Changing an antibody Fv against the protease Prp

The target was the ribosomal processing cysteine protease Prp from Lachnospiraceae.

Target (residues unprefixed): MPSVVFLYSERSETGMIHVKIRPDGLSVDGHAGAGPYGHDIVCAAVSALTFTLEAALRELSQDGIESCTEPAGHVSVKWQKLSDTGRAYVDAWFLGICMVANSYNCITFV

Starting Fv (heavy chain H: and light chain L:, each numbered sequentially): VH: QVQLQESGGGLVNLGGSMTLSCVASGFYFQYYMMSWVRQTPEKTLELVAAIEMLEGGPYYPDTLKGRVTISRDNAKKTLYLQMSSLNFEDTALYYCARLGRIYLEMQYWGQGTTVTVSS VL: DIELTQSPPSLPVSLGDQVSISCRSSQSLEDENGISLLHWYLQKPGQSPKLVIYKVDDRYSGVPDRFSGSGSGTDFTLKISRVAAEDLGLYFCSQVTEESLTFGSGTKLEIK

Structure prediction before any mutation:
Amino acid sequence: MPSVVFLYSERSETGMIHVKIRPDGLSVDGHAGAGPYGHDIVCAAVSALTFTLEAALRELSQDGIESCTEPAGHVSVKWQKLSDTGRAYVDAWFLGICMVANSYNCITFV
Amino acid sequence: QVQLQESGGGLVNLGGSMTLSCVASGFYFQYYMMSWVRQTPEKTLELVAAIEMLEGGPYYPDTLKGRVTISRDNAKKTLYLQMSSLNFEDTALYYCARLGRIYLEMQYWGQGTTVTVSS
Amino acid sequence: DIELTQSPPSLPVSLGDQVSISCRSSQSLEDENGISLLHWYLQKPGQSPKLVIYKVDDRYSGVPDRFSGSGSGTDFTLKISRVAAEDLGLYFCSQVTEESLTFGSGTKLEIK
């Protein structure tokens, strides 16, 4: 049953980049591999946004995070509590993801 | 500065229909989840509907499914609520609200528009 | 749906008092990682609700530090250490889970 907290598509499309955000973390899947038109451009954009977010959380807001890049094509960032500044960085990251999704049909929010 | 302005309320007959609107300004409307929340005369708050950002889908509580439709026009920065088969329990002050991205808190609310169902 | 029962329904106070408002849920609000999305709103007379506390204990921007939140599982509390006139009004807790988004029954903070 879909809910407001976890609004997501039950129709997962192969070759799409899947973006998830939850209260305790975020993940991106399908970062590597073949996909529809614009997939490589979108992968580069999502990587830049996600890497910048990870660095900002560690170095600028100094929030405690754990990240994982396994398996291939997967990136996750986990936190238990975000500072006000860290929360603003995650909001900016998601805004950036939405702007890319608005321009290219390569992202599914799950 | 974020602003939300509801309109379209008024007096409607039992069993009737109506459409509410909420015009947004001061933010990139298309990138936010939006919602309708109503406050009864007893001051109880109830989520009526929510909608994902961009071209995303709607959410409805089970008790309201089939009678309400939430939609958005991102070009006009406008949120809509269509209601049908209105009954006395639908009498309320209807707010639109913007949901936060991570925790889904309602940081911004409009002024509300009143719907009164009469016989 | 998850029911949120607030107590007391009405709380008469004098300015400067320390007060607590309770919100109890019909089931645990914790997700698999221990996170509870429990938010507090204040509706002043004639106004729209405004966010005060989110995620149990995080103050929203501009909210004075006399406001604090606490709790876990099914029991949550909003505390005001020195009630000011601008704190009077109707308080609601709200929860967000995979099941639903619901609001508490409300607590009216008013002058004795």

All structures and binding effects here were computed, and it would take experiments to confirm them.

The first mutant paired H:E52Q with H:M53F in CDR-H2, which likely made the Fv a tighter binder. H:Glu52 had hydrogen bonded to the backbone of Tyr8, whereas glutamine bonded to the backbones of Phe6 and Ser9, still resting against Leu7. H:Phe53 kept methionine's contacts with Phe94, Cys98 and Phe109 and added Tyr8. A ring plausibly suited that aromatic patch, but neither change could be credited alone. This became the running best.

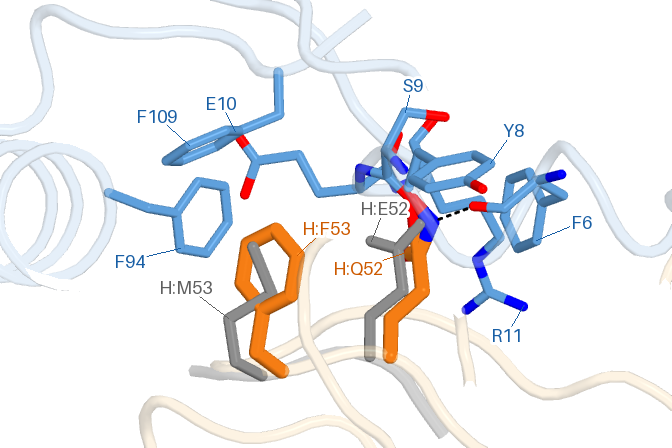
H:E52Q and H:M53F near Phe6, Tyr8, Ser9, Phe94 and Phe109, with old side chains gray, new ones orange and target residues blue. The close-ups each come from a single predicted structure, whose polar contacts are dashed; a bond that most other predictions lack is treated as absent in the text.

According to the prediction, H:I51Q in CDR-H2 with H:Y103R in CDR-H3 made the Fv worse at holding the target. H:Ile51 had only grazed Leu7, and glutamine found no lasting partner. H:Tyr103 had lain against Pro23 and Arg87, and its replacement put a positive charge beside Arg87. The pose shifted and H:Glu105 lost its salt bridge to Arg87, although others formed elsewhere. Repulsion was a reasonable suspect, but H:I51Q may have contributed. Both were dropped.

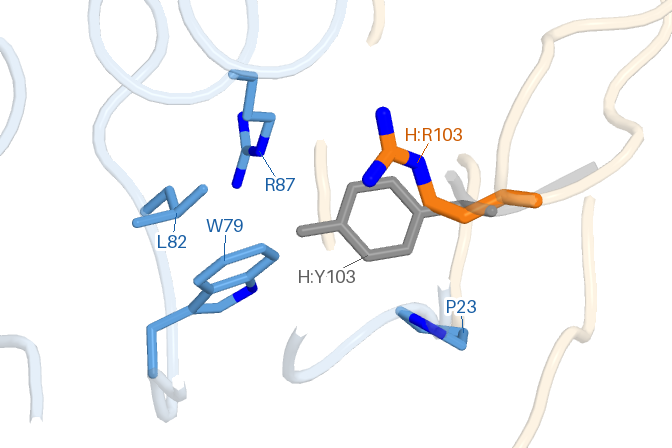
H:Y103R near Pro23, Trp79, Leu82 and Arg87.

When H:I102V was introduced into CDR-H3, predicted binding declined. Isoleucine had touched Pro23 and Val90 and made a backbone hydrogen bond to Tyr8, while valine met Ile21 instead. The smaller side chain probably filled this nonpolar spot less well, and isoleucine stayed.

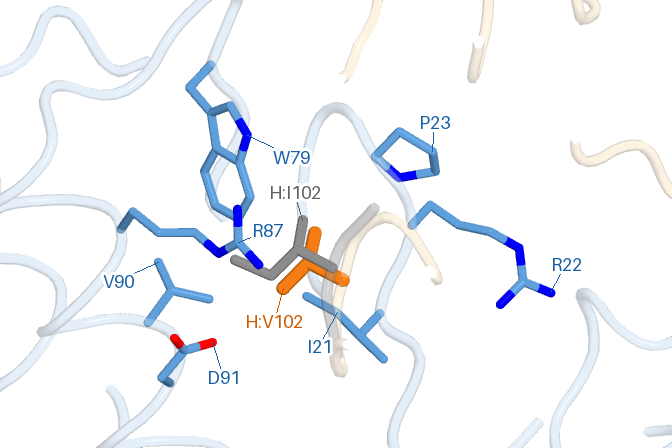
H:I102V among Ile21, Pro23 and Val90.

H:Q52M likely left the Fv neither tighter nor looser than the running best. Methionine kept none of glutamine's contacts with Phe6, Leu7 and Ser9, which suggested that they were worth little. The earlier gain may therefore have come from H:Phe53 or from removing the glutamate. Glutamine was retained.

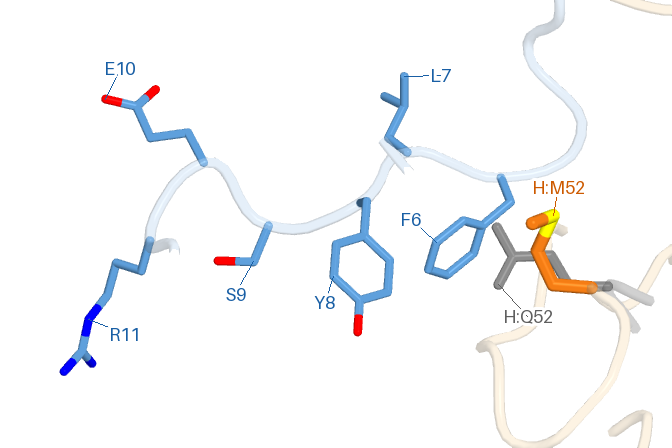
H:Q52M beside the target stretch from Phe6 to Arg11.

In the model, L:N33V in CDR-L1 made the Fv no better or worse at holding Prp. Valine still leaned on Asp24 but could not supply asparagine's hydrogen bond to it. Such bonds often yield little net benefit because water competes for both partners. The change was not kept.

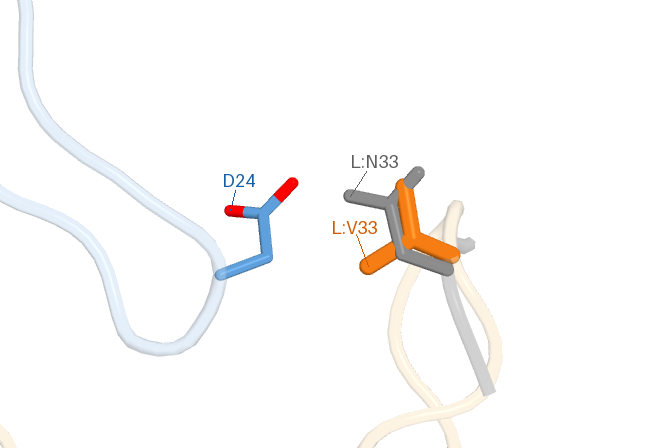
L:N33V next to Asp24.

With H:M33Y in CDR-H1, computed binding held steady. Both side chains sat against Leu7, so the ring brought no new partner, and H:Phe53 lost touch with Tyr8. The position seemed to accept either shape, and methionine remained.

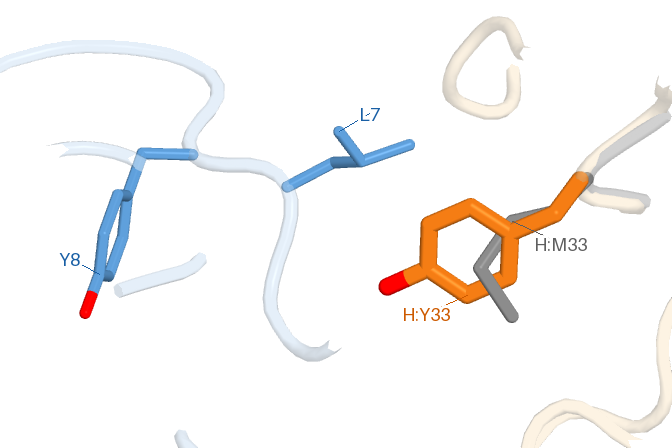
H:M33Y beside Leu7 and Tyr8.

The framework change L:Y54E likely made binding neither tighter nor looser. Tyrosine had hydrogen bonded to Asp84 and rested on Arg87, while glutamate formed a salt bridge with Arg87. The pose also shifted, and several heavy-chain contacts with Leu7 and Tyr8 disappeared. Gains and losses may have cancelled, and the running best stood.

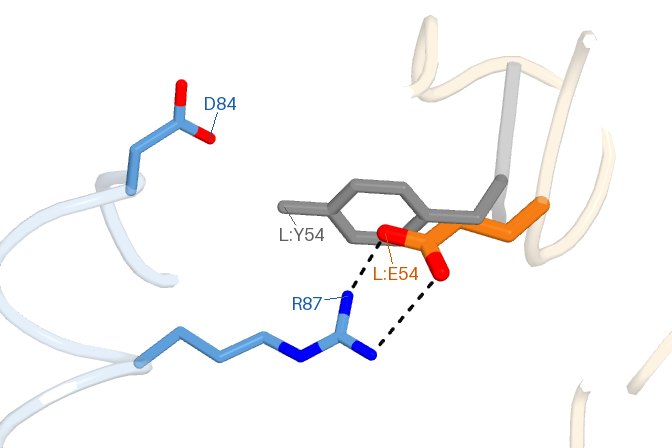
L:Y54E with Asp84 and Arg87.

According to the prediction, H:E105D in CDR-H3 made the Fv better at holding the target. Both acids formed a salt bridge with Arg87, so the contacts did not explain the gain. Aspartate is one methylene shorter and perhaps gave up less freedom in making the same pair. This mutant became the running best.

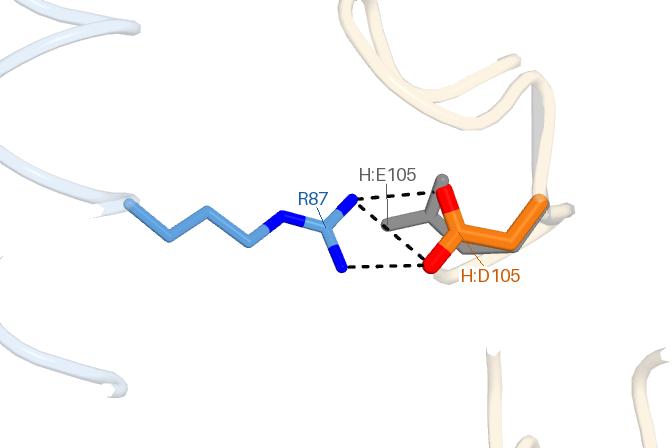
H:E105D beside Arg87.

When H:R101F went into CDR-H3 of that design, modelled binding improved. Arginine had lain against Phe94 and Leu95, and phenylalanine kept both while also reaching Asp91. The ring probably matched this largely hydrophobic helix face without the cost of pulling a charge out of water. It was carried forward into the running best.

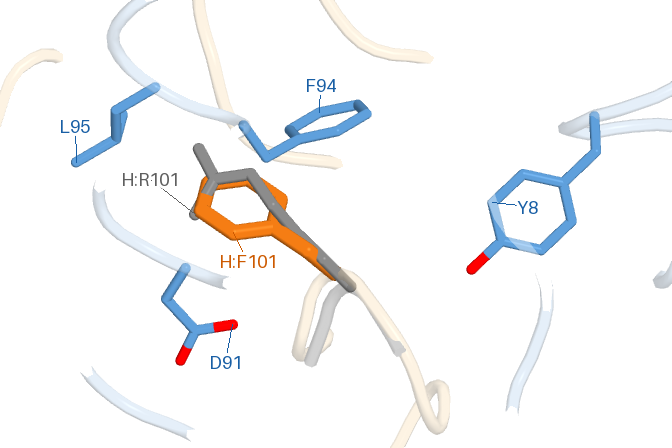
H:R101F near Tyr8, Asp91, Phe94 and Leu95.

L:D58N in CDR-L2 likely gave neither a tighter nor a looser binder. The salt bridge to Lys81 became a hydrogen bond. With neighbouring L:Asp57 also paired to that lysine, a neutral partner may have been enough. The change was set aside.

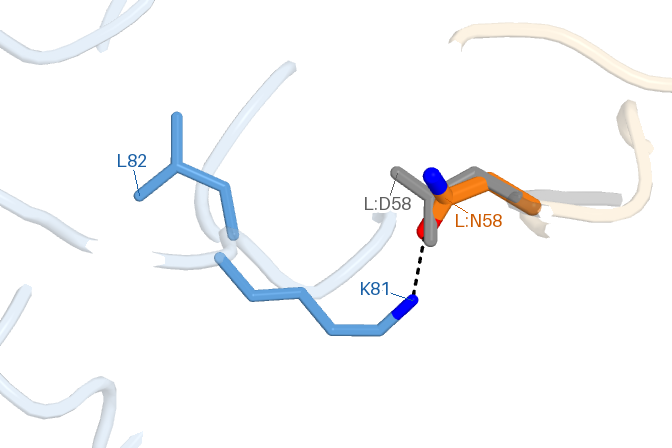
L:D58N next to Lys81 and Leu82.

By the calculation, L:E98D in CDR-L3 left the Fv no better or worse at holding Prp. Glutamate had only brushed Ser3, Val4 and Val5, and aspartate settled against Phe6. An acid presumably gained little from a nonpolar ring, and glutamate stayed.

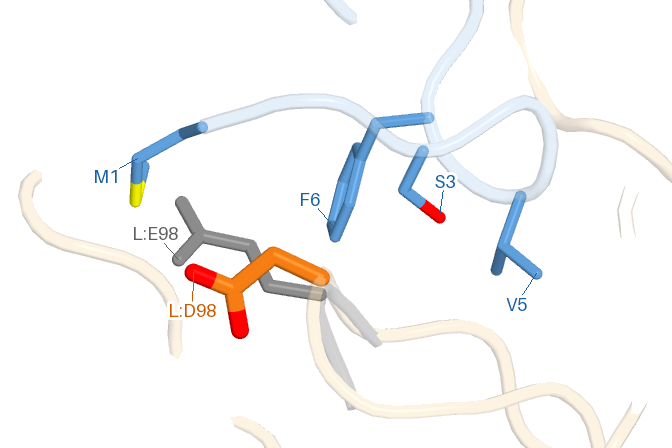
L:E98D near Met1, Ser3, Val5 and Phe6.

When L:G34D in CDR-L1 was introduced together with L:D58N, predicted binding held steady. Neither glycine nor aspartate at L:34 engaged the target consistently, and L:Asn58 again replaced the Lys81 salt bridge with a hydrogen bond. Neither change was adopted.

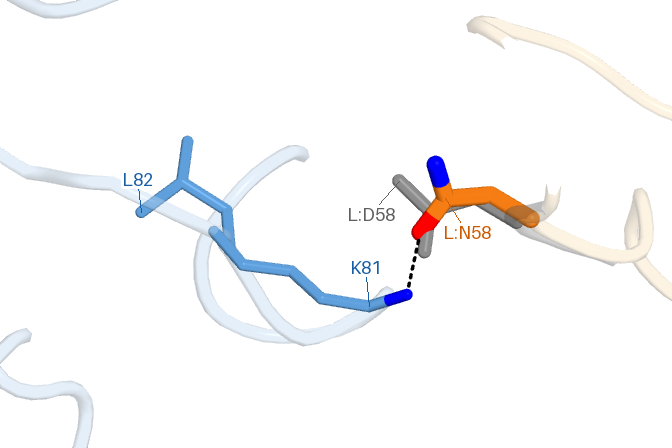
L:D58N in the double mutant, with Lys81 and Leu82.

L:G34D alone likely made the Fv neither tighter nor looser. As in the double mutant, the added acid had no stable partner on Prp, which fitted its lack of effect. The running best kept glycine.

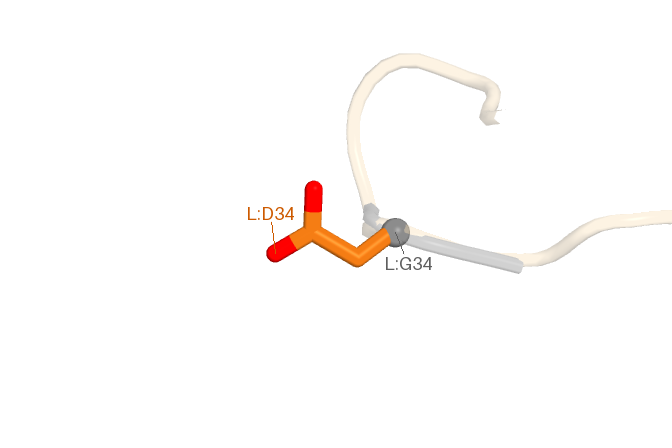
L:G34D, with no target residue close enough to draw.

The prediction for H:D105Q was an Fv worse at holding the target. Glutamine lost the salt bridge and only skimmed Arg87, and a new hydrogen bond from L:Tyr54 to that arginine apparently did not compensate. Taken with H:E105D, this suggested that both negative charge and short reach mattered here. Aspartate was retained.

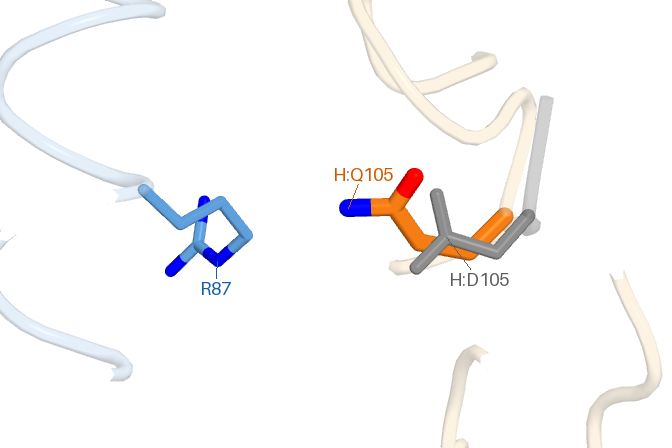
H:D105Q beside Arg87.

With L:D31Q placed in CDR-L1, computed binding stayed level. Aspartate's salt bridge to Arg22 gave way to glancing contacts with Met1 and Pro23, and L:Glu32 lost its own bridge to Arg22. The contacts did not explain why these losses were tolerated, though solvent can screen such pairs. The change was not kept.

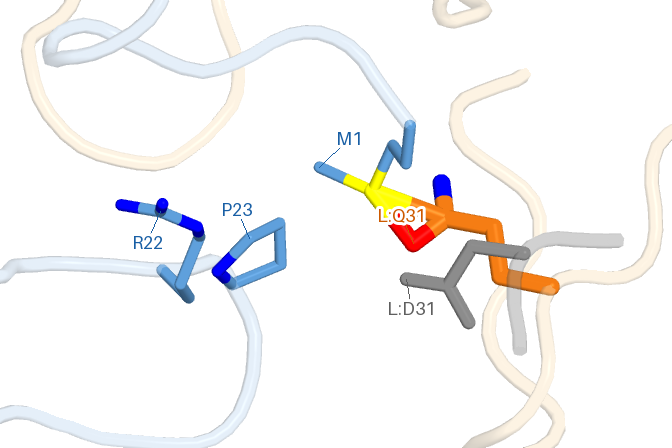
L:D31Q near Met1, Arg22 and Pro23.

Combining L:D58N with L:E98D likely left binding neither tighter nor looser. L:Asn58 again hydrogen bonded to Lys81 in place of the salt bridge, the faint contacts at L:98 moved from Ser3, Val4 and Val5 to Met1 and Pro2, and L:Leu37 picked up Pro2. Two individually neutral changes stayed neutral together, and neither was adopted.

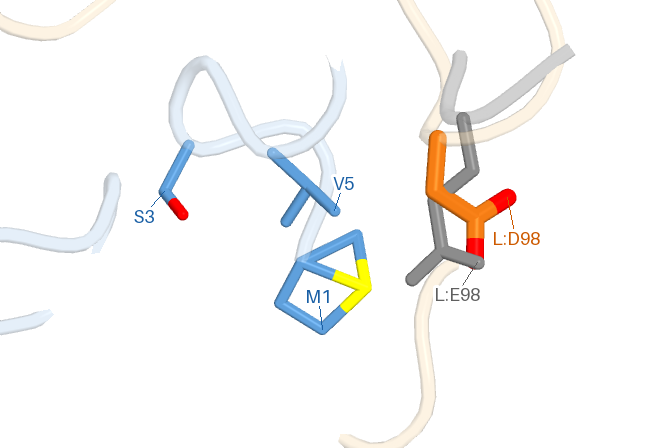
L:E98D in the double mutant, with Met1, Ser3 and Val5.

The best design overall carried H:E52Q, H:M53F, H:R101F and H:E105D. It was predicted to bind far better than the starting Fv, with a confidently modelled interface.

Final Fv: VH: QVQLQESGGGLVNLGGSMTLSCVASGFYFQYYMMSWVRQTPEKTLELVAAIQFLEGGPYYPDTLKGRVTISRDNAKKTLYLQMSSLNFEDTALYYCARLGFIYLDMQYWGQGTTVTVSS VL: DIELTQSPPSLPVSLGDQVSISCRSSQSLEDENGISLLHWYLQKPGQSPKLVIYKVDDRYSGVPDRFSGSGSGTDFTLKISRVAAEDLGLYFCSQVTEESLTFGSGTKLEIK

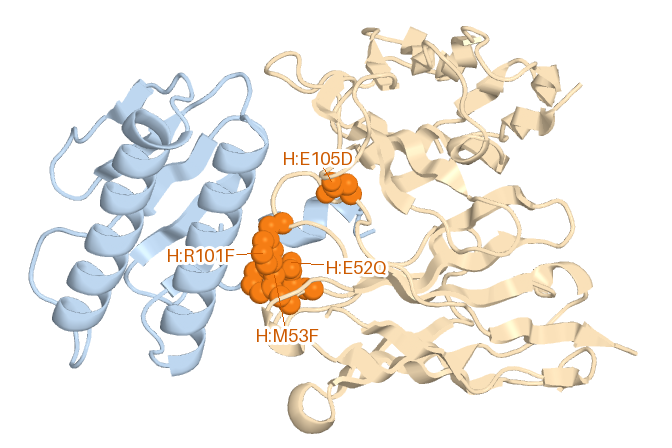
The final complex, with Prp pale blue, the Fv pale orange and the side chains changed from the start as orange spheres.

For this target, the predictions favored hydrophobic heavy-chain coverage of the helix around Phe94, Leu95 and Cys98. Phenylalanine did better than arginine at H:101, and probably suited H:53 too, although that change was never tested alone. H:Tyr31 lay on the same helix but was not varied. The models also preferred isoleucine at H:102, against Pro23 and Val90, and a short acid at H:105 to pair with Arg87, with H:Tyr103 alongside.

The predictions were indifferent to the light-chain changes tried near Arg22, Asp24, Lys81 and the target's N-terminus, so a visible salt bridge or hydrogen bond was not enough to mark a position as important. They argued against shrinking H:102, neutralizing H:105 and, less certainly because the changes came together, placing a positive charge at H:103 beside Arg87 or a polar side chain at H:51.